# Designing a minibinder against a MarR family regulator

The target is a DNA-binding transcriptional regulator of the MarR family.

Target sequence: MDTQFSPGPGQLIQRMARMSNRWLEPRLQEMGLAVAQVPVFGALQQRGPLSQRELATLLHVEQPTMAQLLNRMERDGLIVRKPDPKDGRSSLISITLRALKRSEAARDVLMEGRQISLQGFTKAEVDTLQQLLQRMVDNMEEELGK

Starting minibinder: SGEFYELFYGETREERMERIRKSIVNAVALIRDDPEVKELMEKKLKSLSDEEIFELYSKYEDKNEKSVEALIEDFKN

Computed backbone of the complex, before any changes:
């Protein structure tokens, strides 16, 4: 039974995520990518080499799920692993030169989707939306760190 | 995190190019960990146009050490 009232922010965030993934998946698949791989590319490009544990923590993904994702990415030549000189028990992961081209193509697709979802927004509205969503993320990160 | 948002919510062209340059330097550094090479890569990448940088990573998209060493050698010449 649906209500006559507008859904709350949490319901809208979940709906937007599902709709965004539905729009992205076939477009990314055409270039040999999965939606789940995009945040990994972003983290490695912005932070440089990271361990599996650091990636899982940063991206809020469980360790076994991250391991499976990274194994597939390595098989496909999208990442490399090297022993961490500071900790011989772990490996550092970096995006390959092959993956940089695909990551940029994926970014173009994401930009297109962003333009569609933000059609008609002013810059001030986009900035405000980002700030408010970031505050929600910060609150949840604090709670999850307990 | 805030860094993650820039990937999904956009960036300026200059921010994009700086991210790409840093990504190339980091990919090279993982395979060839040499401060002189890092300085060479940073300097050379800043001298290239946006189009030249895009052509660069298409040319050297192979995942192995050969691609990285070939890139370094091209930048030395």
């Amino acid at each position: 039974m649906d209500t006559q009232f507008s859904p709350g922010p949490g319901q809208l965030i979940q709906r937007m995520a599902r709709m965004s993934n539905r729009w992205l998946e076939p477009r990314l698949q055409e270039m040999g990518l999965a939606v789940a791989q995009v945040p990994v590319f972003g983290a490695l490009q912005q932070r440089g080499p990271l361990s599996q544990r650091e990636l899982a923590t940063l991206l809020h993904v469980e360790q076994p799920t991250m391991a499976q994702l990274l194994n597939r990415m390595e098989r496909d030549g999208l990442i490399v692993r090297k022993p961490d000189p500071k900790d011989g028990r772990s490996s550092l992961i970096s995006i390959t030169l092959r993956a940089l081209k695909r990551s940029e193509a994926a970014r173009d697709v994401l930009m297109e989707g962003r333009q569609i979802s933000l059609q008609g927004f002013t810059k001030a509205e986009v900035d405000t939306l980002q700030q408010l969503l970031q505050r929600m993320v910060d609150n949840m990160e604090e709670e999850l760190g307990k | 995190s805030g860094e993650f948002y820039e990937l999904f919510y956009g960036e300026t062209r200059e921010e994009r190019m700086e991210r790409i340059r840093k990504s190339i330097v980091n990919a090279v550094a993982l395979i060839r960990d040499d401060p002189e090479v890092k300085e060479l890569m940073e300097k050379k990448l800043k001298s290239l146009s946006d189009e030249e940088i895009f052509e660069l990573y298409s040319k050297y998209e192979d995942k192995n050490e050969k691609s990285v060493e070939a890139l370094i050698e091209d930048f030395k010449n």

Every structure and outcome described here is computed rather than measured, so real binding may differ.

## Trial 1: Y60F

Problem: The binder's loop residue Tyr60 only grazes the target's Leu97 and Arg98. Would removing its hydroxyl with Y60F give a better predicted binder than the reference, the best design so far?

Solution: No, an equivalent one, so the starting design remains the reference. Phe60 rests against target Leu97, as does the binder's Ala27. The hydroxyl apparently contributes little.

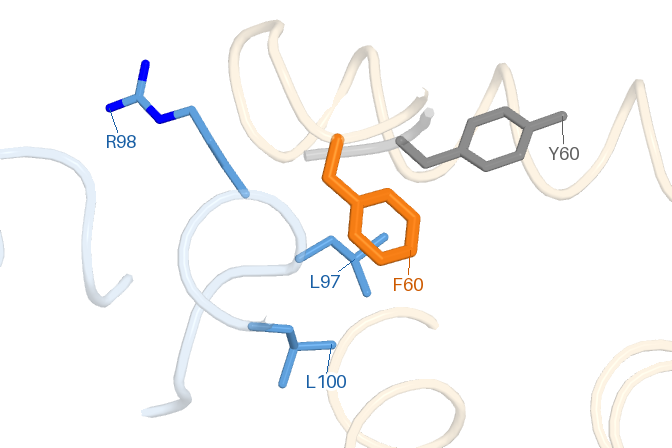
Y60F is shown with the old side chain in gray, the new one in orange, and target Leu97, Arg98 and Leu100 in blue. In every panel, a dashed line is a polar contact in that particular model; a bond that most other predictions lack is treated as absent in the text.

## Trial 2: S58K

Problem: Ser58, in the binder's fourth helix, makes slight contact with target Lys101. We need predicted binding at least as good as the reference's. Does S58K clear that bar?

Solution: No, it is predicted to fall short and is set aside. The variant cannot be placed reliably on the target, so contacts cannot explain the result. Repulsion between the new lysine and target Lys101 is one possibility.

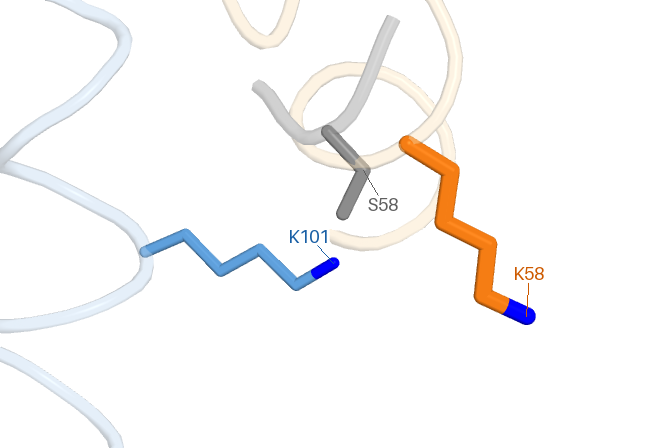
S58K is shown with target Lys101.

## Trial 3: S23T

Problem: Ser23, in the binder's second helix, lies against target Gln45 and Leu100. What is the expected outcome of adding a methyl group with S23T?

Solution: Probably improved binding, and this variant becomes the reference. Thr23 keeps both contacts and also reaches target Ile95. Among other changes, the binder's Leu30 meets target Leu92. The methyl plausibly fills a small hydrophobic gap without giving up the hydroxyl.

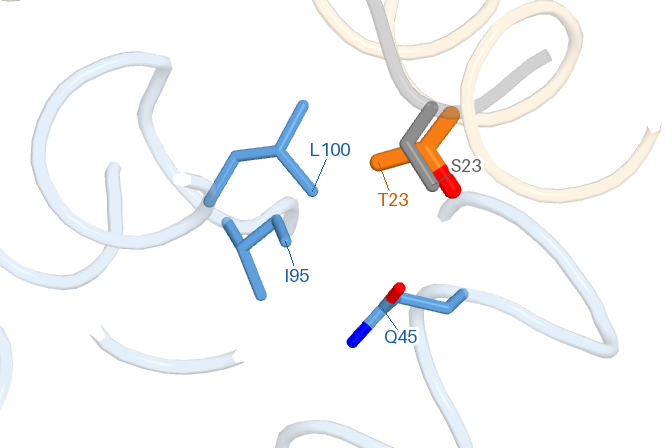
S23T appears among target Gln45, Ile95 and Leu100.

## Trial 4: Y9E

Problem: The binder's loop residue Tyr9 touches target Gln130. Suppose we drop Y9E from the panel. Would we miss a better predicted binder?

Solution: Yes, it is predicted to bind better, and it joins S23T in the reference. The pose shifts, and Glu9 lies against target Met111 and Arg114, forming a salt bridge with the arginine. The binder's Tyr5 also gains contact with target Pro39, and its Leu7 with target Arg107 and Leu110. The charge pair likely helps anchor this end of the binder.

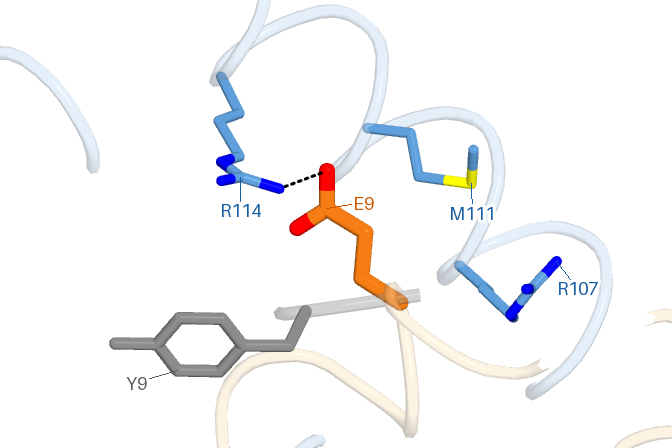
Y9E is shown with target Arg107, Met111 and Arg114, the old binder laid onto the new pose.

## Trial 5: N26Y

Problem: Asn26, in the binder's second helix, sits against Pro49 in a target loop. Is the N26Y variant predicted to bind more strongly than the reference?

Solution: No, it comes out equivalent, and Asn26 stays. Tyr26 covers target Gly48 as well as Pro49, while the binder's Leu7 loses its backbone hydrogen bond to target Arg107. The extra coverage may be worth little, or the changes may cancel.

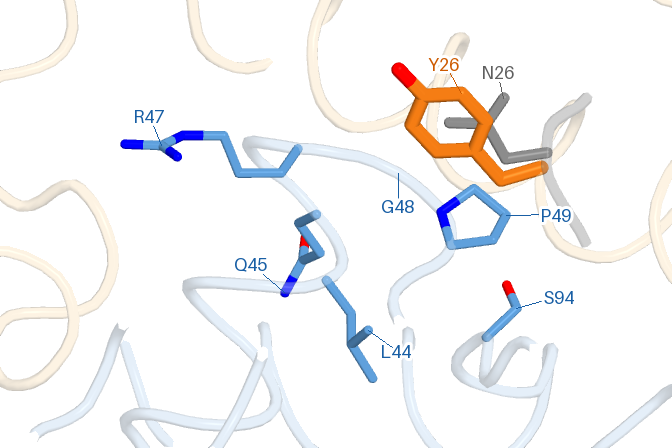
N26Y is drawn with target residues including Gln45, Gly48 and Pro49.

## Trial 6: E9R

Problem: The binder's loop residue Glu9 touches target Met111 and pairs with Arg114. E9R reverses its charge. Should we worry about predicted binding?

Solution: Yes, binding is predicted to worsen, so Glu9 stays. The pose shifts, and Arg9 leaves both partners, merely brushing target Gln130. The binder's Tyr5, Leu7 and Phe8 lose contacts too. With glutamate ahead of both tyrosine and arginine, a negative charge facing target Arg114 seems to be what counts.

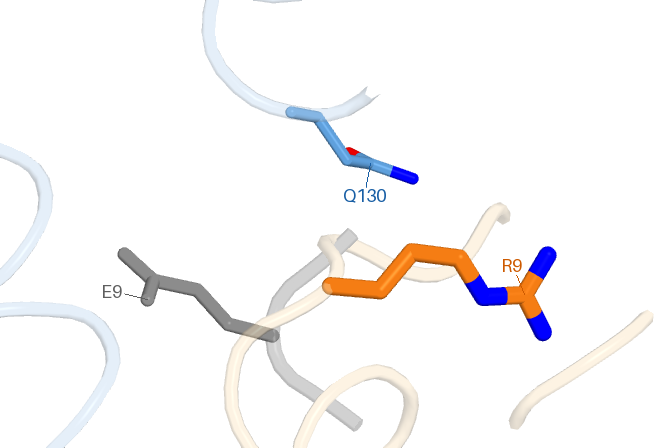
E9R is shown with target Gln130, the old binder superimposed on the new pose.

## Trial 7: F4H

Problem: Phe4, in the binder's first helix, contacts target Pro39, Gly42, Ala43, Gln46, Leu58 and Leu59. Would ordering F4H, with its smaller, more polar ring, give us a better predicted binder?

Solution: No, an equivalent one, and the reference stands. His4 only skims target Gln46, and the binder's Tyr5, Leu7 and Lys63 lose contacts. These losses do not explain the level result, which suggests that the phenyl ring contributes less than it appears to.

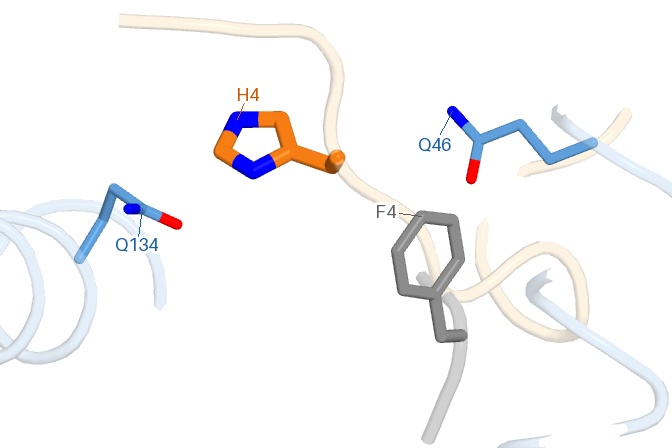
F4H is shown with target Gln46 and Gln134, the old binder overlaid on the new pose.

## Trial 8: L7F

Problem: The binder's loop residue Leu7 nestles among target Val38, Phe41, Ser103, Ala106, Arg107 and Leu110, with a backbone hydrogen bond to Arg107. Is L7F expected to be at least as good as the reference?

Solution: Yes, it matches it in the prediction, though it is not carried forward. Phe7 moves to target Gly42 and Gln46, while the binder's Phe8 leaves that patch for target Arg107. The neighbors roughly trade places, which may let one compensate for the other.

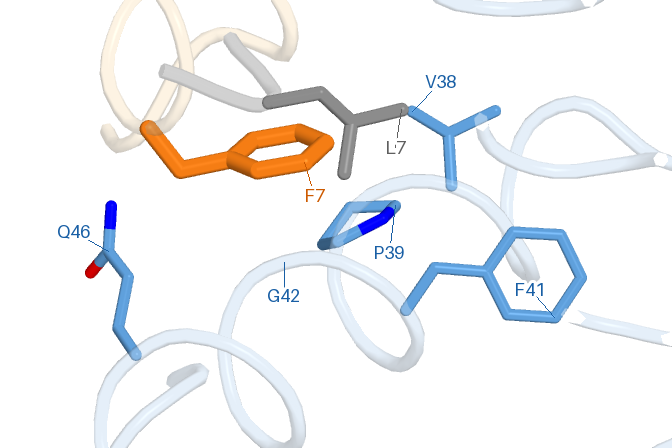
L7F is shown with target Val38, Pro39, Phe41, Gly42 and Gln46, the old binder laid onto the new pose.

## Trial 9: F4Y

Problem: The binder's Phe4 occupies a largely nonpolar patch that includes target Pro39, Ala43, Leu58 and Leu59. What should we expect when F4Y adds a hydroxyl to the ring?

Solution: Probably unchanged binding, so the reference keeps Phe4. Tyr4 preserves the packing and adds a hydrogen bond to target Arg47. That bond may only repay the cost of taking the hydroxyl away from water.

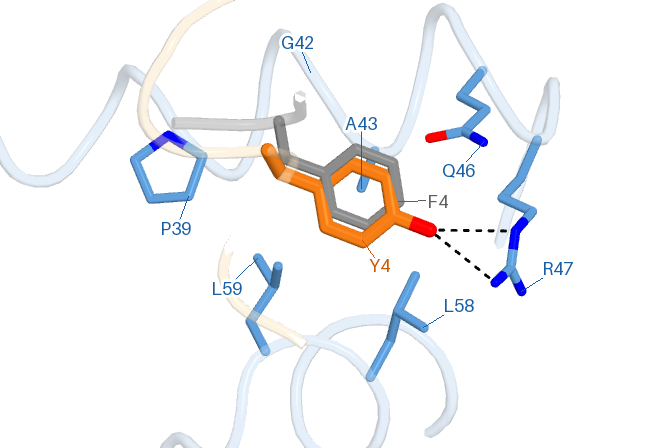
F4Y appears with target residues including Pro39, Arg47, Leu58 and Leu59.

## Trial 10: I31M

Problem: Ile31, in the binder's second helix, touches Val80 on a target strand. If we skipped I31M, would we overlook a better predicted binder?

Solution: No, it is predicted to bind about the same, and Ile31 stays. The longer Met31 reaches target Lys82 as well as Val80. Target Arg98 gains a salt bridge with the binder's Asp62 and loses contact with the binder's Lys63. These adjustments seem to bring no net benefit.

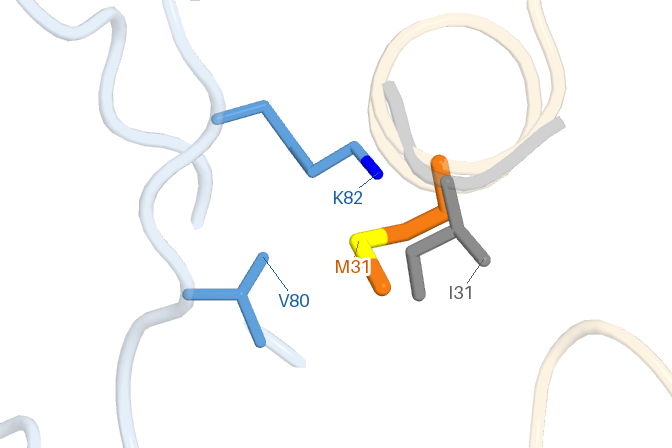
I31M is drawn beside target Val80 and Lys82.

## Trial 11: K63M

Problem: The binder's loop residue Lys63 lies against target Arg98. K63M substitutes an uncharged side chain of similar length. Is this a stronger predicted binder than the reference?

Solution: Yes, far stronger in the prediction, and K63M joins S23T and Y9E in the reference. Met63 settles against target Thr96 and Leu97. The binder's Glu61 gives up a salt bridge with target Lys101 for one with Arg98, and forms backbone-to-backbone hydrogen bonds with target Leu97 and Arg98. Replacing a positive charge near that arginine with a nonpolar group probably lets the whole loop seat better.

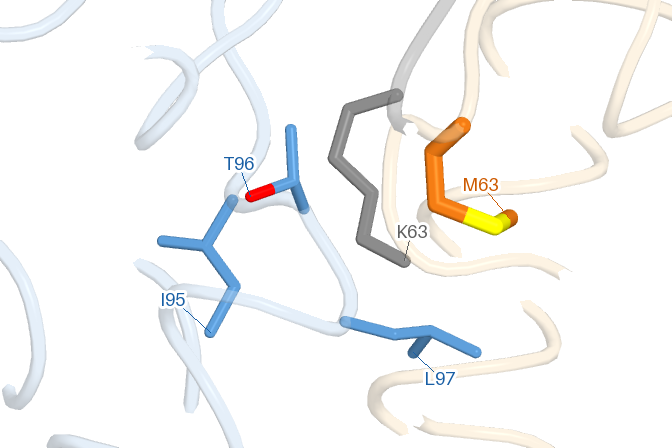
K63M is shown with target Ile95, Thr96 and Leu97, the old binder superimposed on the new pose.

## Trial 12: E61Y

Problem: The binder's loop residue Glu61 now bonds to the backbone of target Leu97 and Arg98 and pairs with the arginine's charge. Should we fear that E61Y will harm predicted binding?

Solution: Yes, binding is predicted to worsen greatly, and Glu61 stays. Tyr61 retains the backbone bonds and touches both residues, but it cannot make the salt bridge. The binder's Phe4 also loses target Pro39. The missing charge pair is the likeliest cause, and aromatic packing appears to be no substitute.

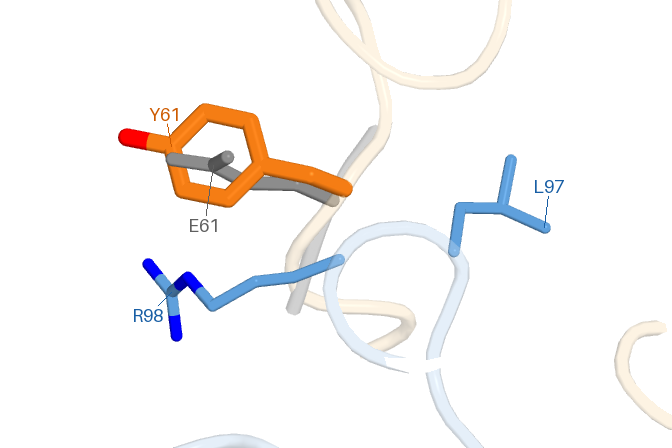
E61Y is drawn beside target Leu97 and Arg98.

## Trial 13: F4Y

Problem: In the present reference, the binder's Phe4 touches target Pro39, Leu58 and Leu59. What is the expected outcome of F4Y now that the binder carries Met63?

Solution: Probably unchanged binding, and the edit is not kept. Tyr4 extends over target Gly42, Ala43 and Gln46 and forms hydrogen bonds with Gln46 and Arg47. The binder's Phe8 loses its backbone hydrogen bond to target Arg107. Again, added contacts at this patch seem to buy little.

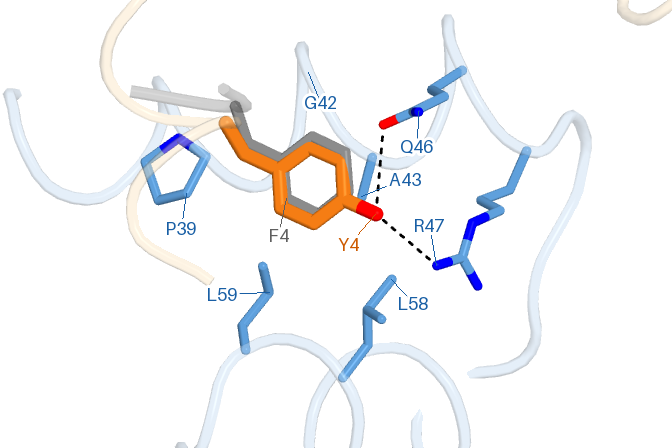
F4Y is shown with target residues including Gly42, Ala43, Gln46 and Arg47.

## Trial 14: T23M

Problem: Thr23, in the binder's second helix, currently contacts target Gln45 and Leu100. Would ordering T23M, with its long, flexible side chain, give a better predicted binder?

Solution: No, a far worse one, so Thr23 stays. Met23 touches the same residues, but nearby the binder's Arg19 loses its packing against target Gln45, and its Asn26 parts from target Pro49. Although some contacts form elsewhere, the extra bulk may keep the helix from seating closely.

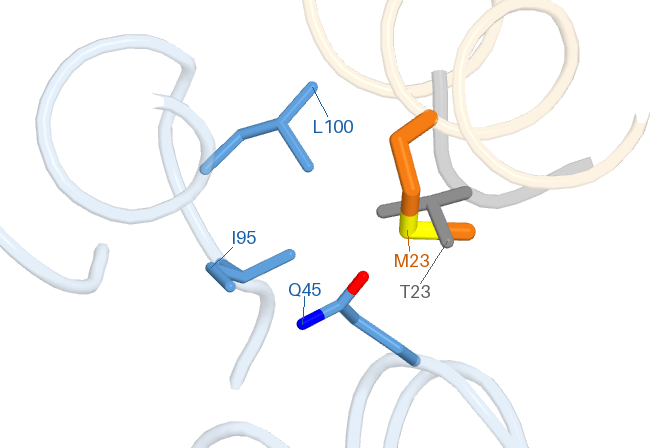
T23M appears among target Gln45, Ile95 and Leu100.

## Trial 15: T23L

Problem: T23L puts a branched, nonpolar side chain where the binder's Thr23 meets target Gln45 and Leu100. Does its predicted binding at least equal the reference's?

Solution: No, it is predicted to fall far short and is set aside. Leu23 keeps both partners, but the binder's Phe8 loses target Gly42 and its Ile20 loses target Glu104. Leucine and methionine are both larger than threonine and both lack its hydroxyl, so size, polarity or both may be responsible.

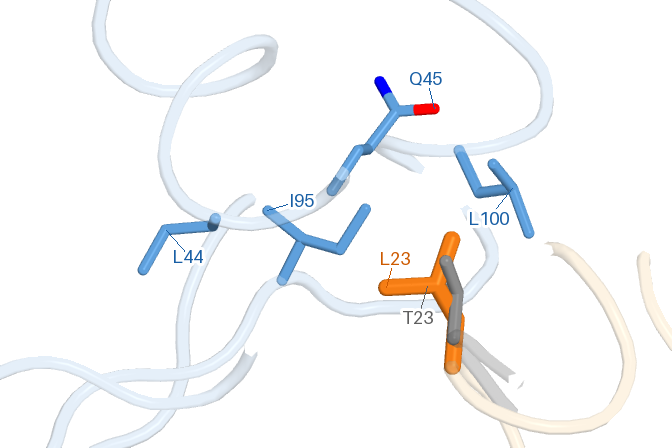
T23L is drawn with target Leu44, Gln45, Ile95 and Leu100.

## Trial 16: F4L

Problem: F4L replaces the binder's ring against target Pro39, Leu58 and Leu59 with a smaller aliphatic group. Would leaving it off the panel cost us a better predicted binder?

Solution: No, its computed binding is about the same, and the reference stands. Leu4 makes only glancing contact with target Val38 and Pro39. As with histidine, losing most of this packing has little predicted effect, so position 4 is unlikely to be an anchor.

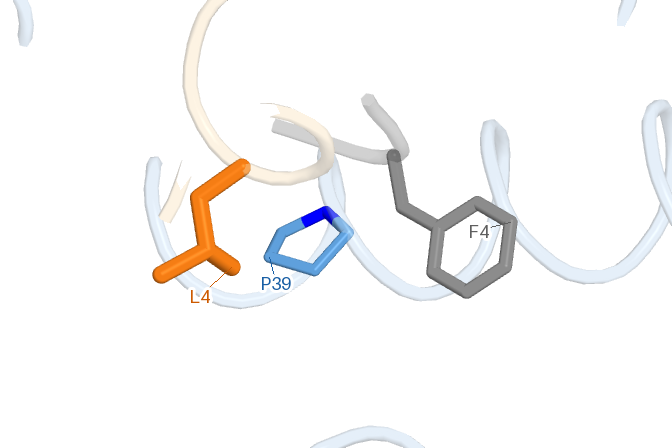
F4L is shown with target Pro39, the old binder overlaid on the new pose.

## Trial 17: E3R

Problem: Glu3, in the binder's first helix, has no consistent contact with the target. Does reversing its charge with E3R make a stronger predicted binder?

Solution: No, an equivalent one, and Glu3 stays. Arg3 finds no lasting partner either. Charge probably matters little where the side chain does not engage the target.

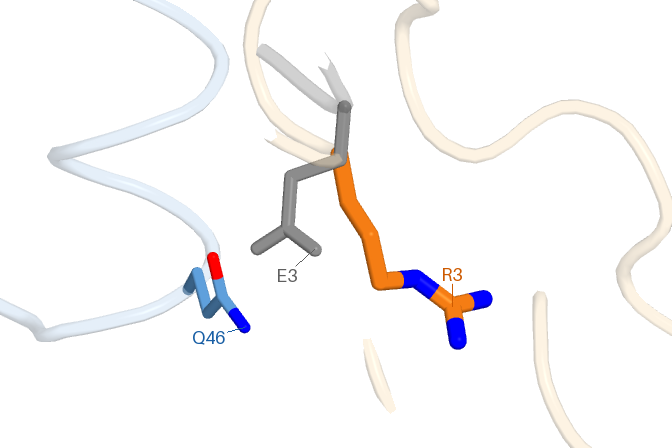
E3R is shown with target Gln46.

## Trial 18: R16E

Problem: Arg16, in the binder's second helix, forms a salt bridge with target Glu104 and sits near the like charge of target Arg107. Should we worry about what R16E does to predicted binding?

Solution: No, it is predicted to leave binding much as it was, and Arg16 stays. Glu16 pairs with target Arg107 and now has target Glu104 as its like-charged neighbor. That glutamate loses the binder's Arg19 and Ile20 but gains its Tyr57. Either charge at position 16 meets both attraction and repulsion, which may explain the tie.

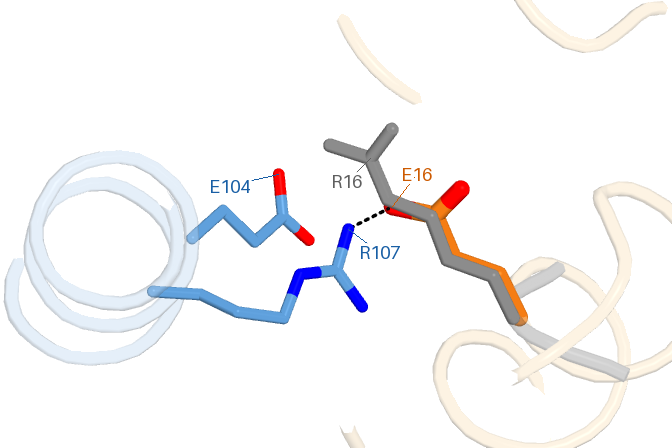
R16E is drawn with target Glu104 and Arg107.

## The best design and what the target wants

The best design carries Y9E, S23T and K63M, and it is predicted to bind far better than the start, with a confidently modelled interface.

Final sequence: SGEFYELFEGETREERMERIRKTIVNAVALIRDDPEVKELMEKKLKSLSDEEIFELYSKYEDMNEKSVEALIEDFKN

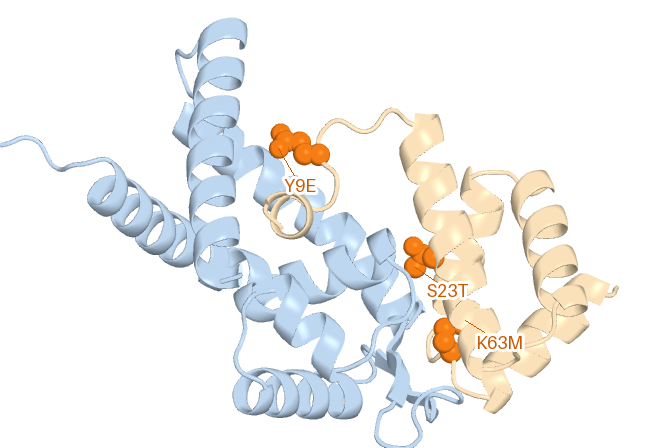
The whole final complex is shown with the target in pale blue, the binder in pale orange, and the side chains that differ from the start as orange spheres.

The predictions favor a binder held at three places. The largest gain comes from the loop facing target Thr96, Leu97 and Arg98, where binder position 63 prefers nonpolar methionine to lysine and position 61 strongly prefers glutamate to tyrosine. At binder position 23, against target Gln45 and Leu100, the fit appears narrow: threonine beats serine, while methionine and leucine fare far worse. At binder position 9, glutamate is favored as a partner for target Arg114.

The edits tried at binder positions 3, 4, 7, 16, 26, 31 and 60 leave predicted binding about level, even when contacts appear or vanish, so more contacts alone are a poor guide. The predictions argue against bulky side chains at position 23, against giving up the acids at 9 and 61, and against positive charges at 9, 58 and 63, near the target's Arg114, Lys101 and Arg98 respectively.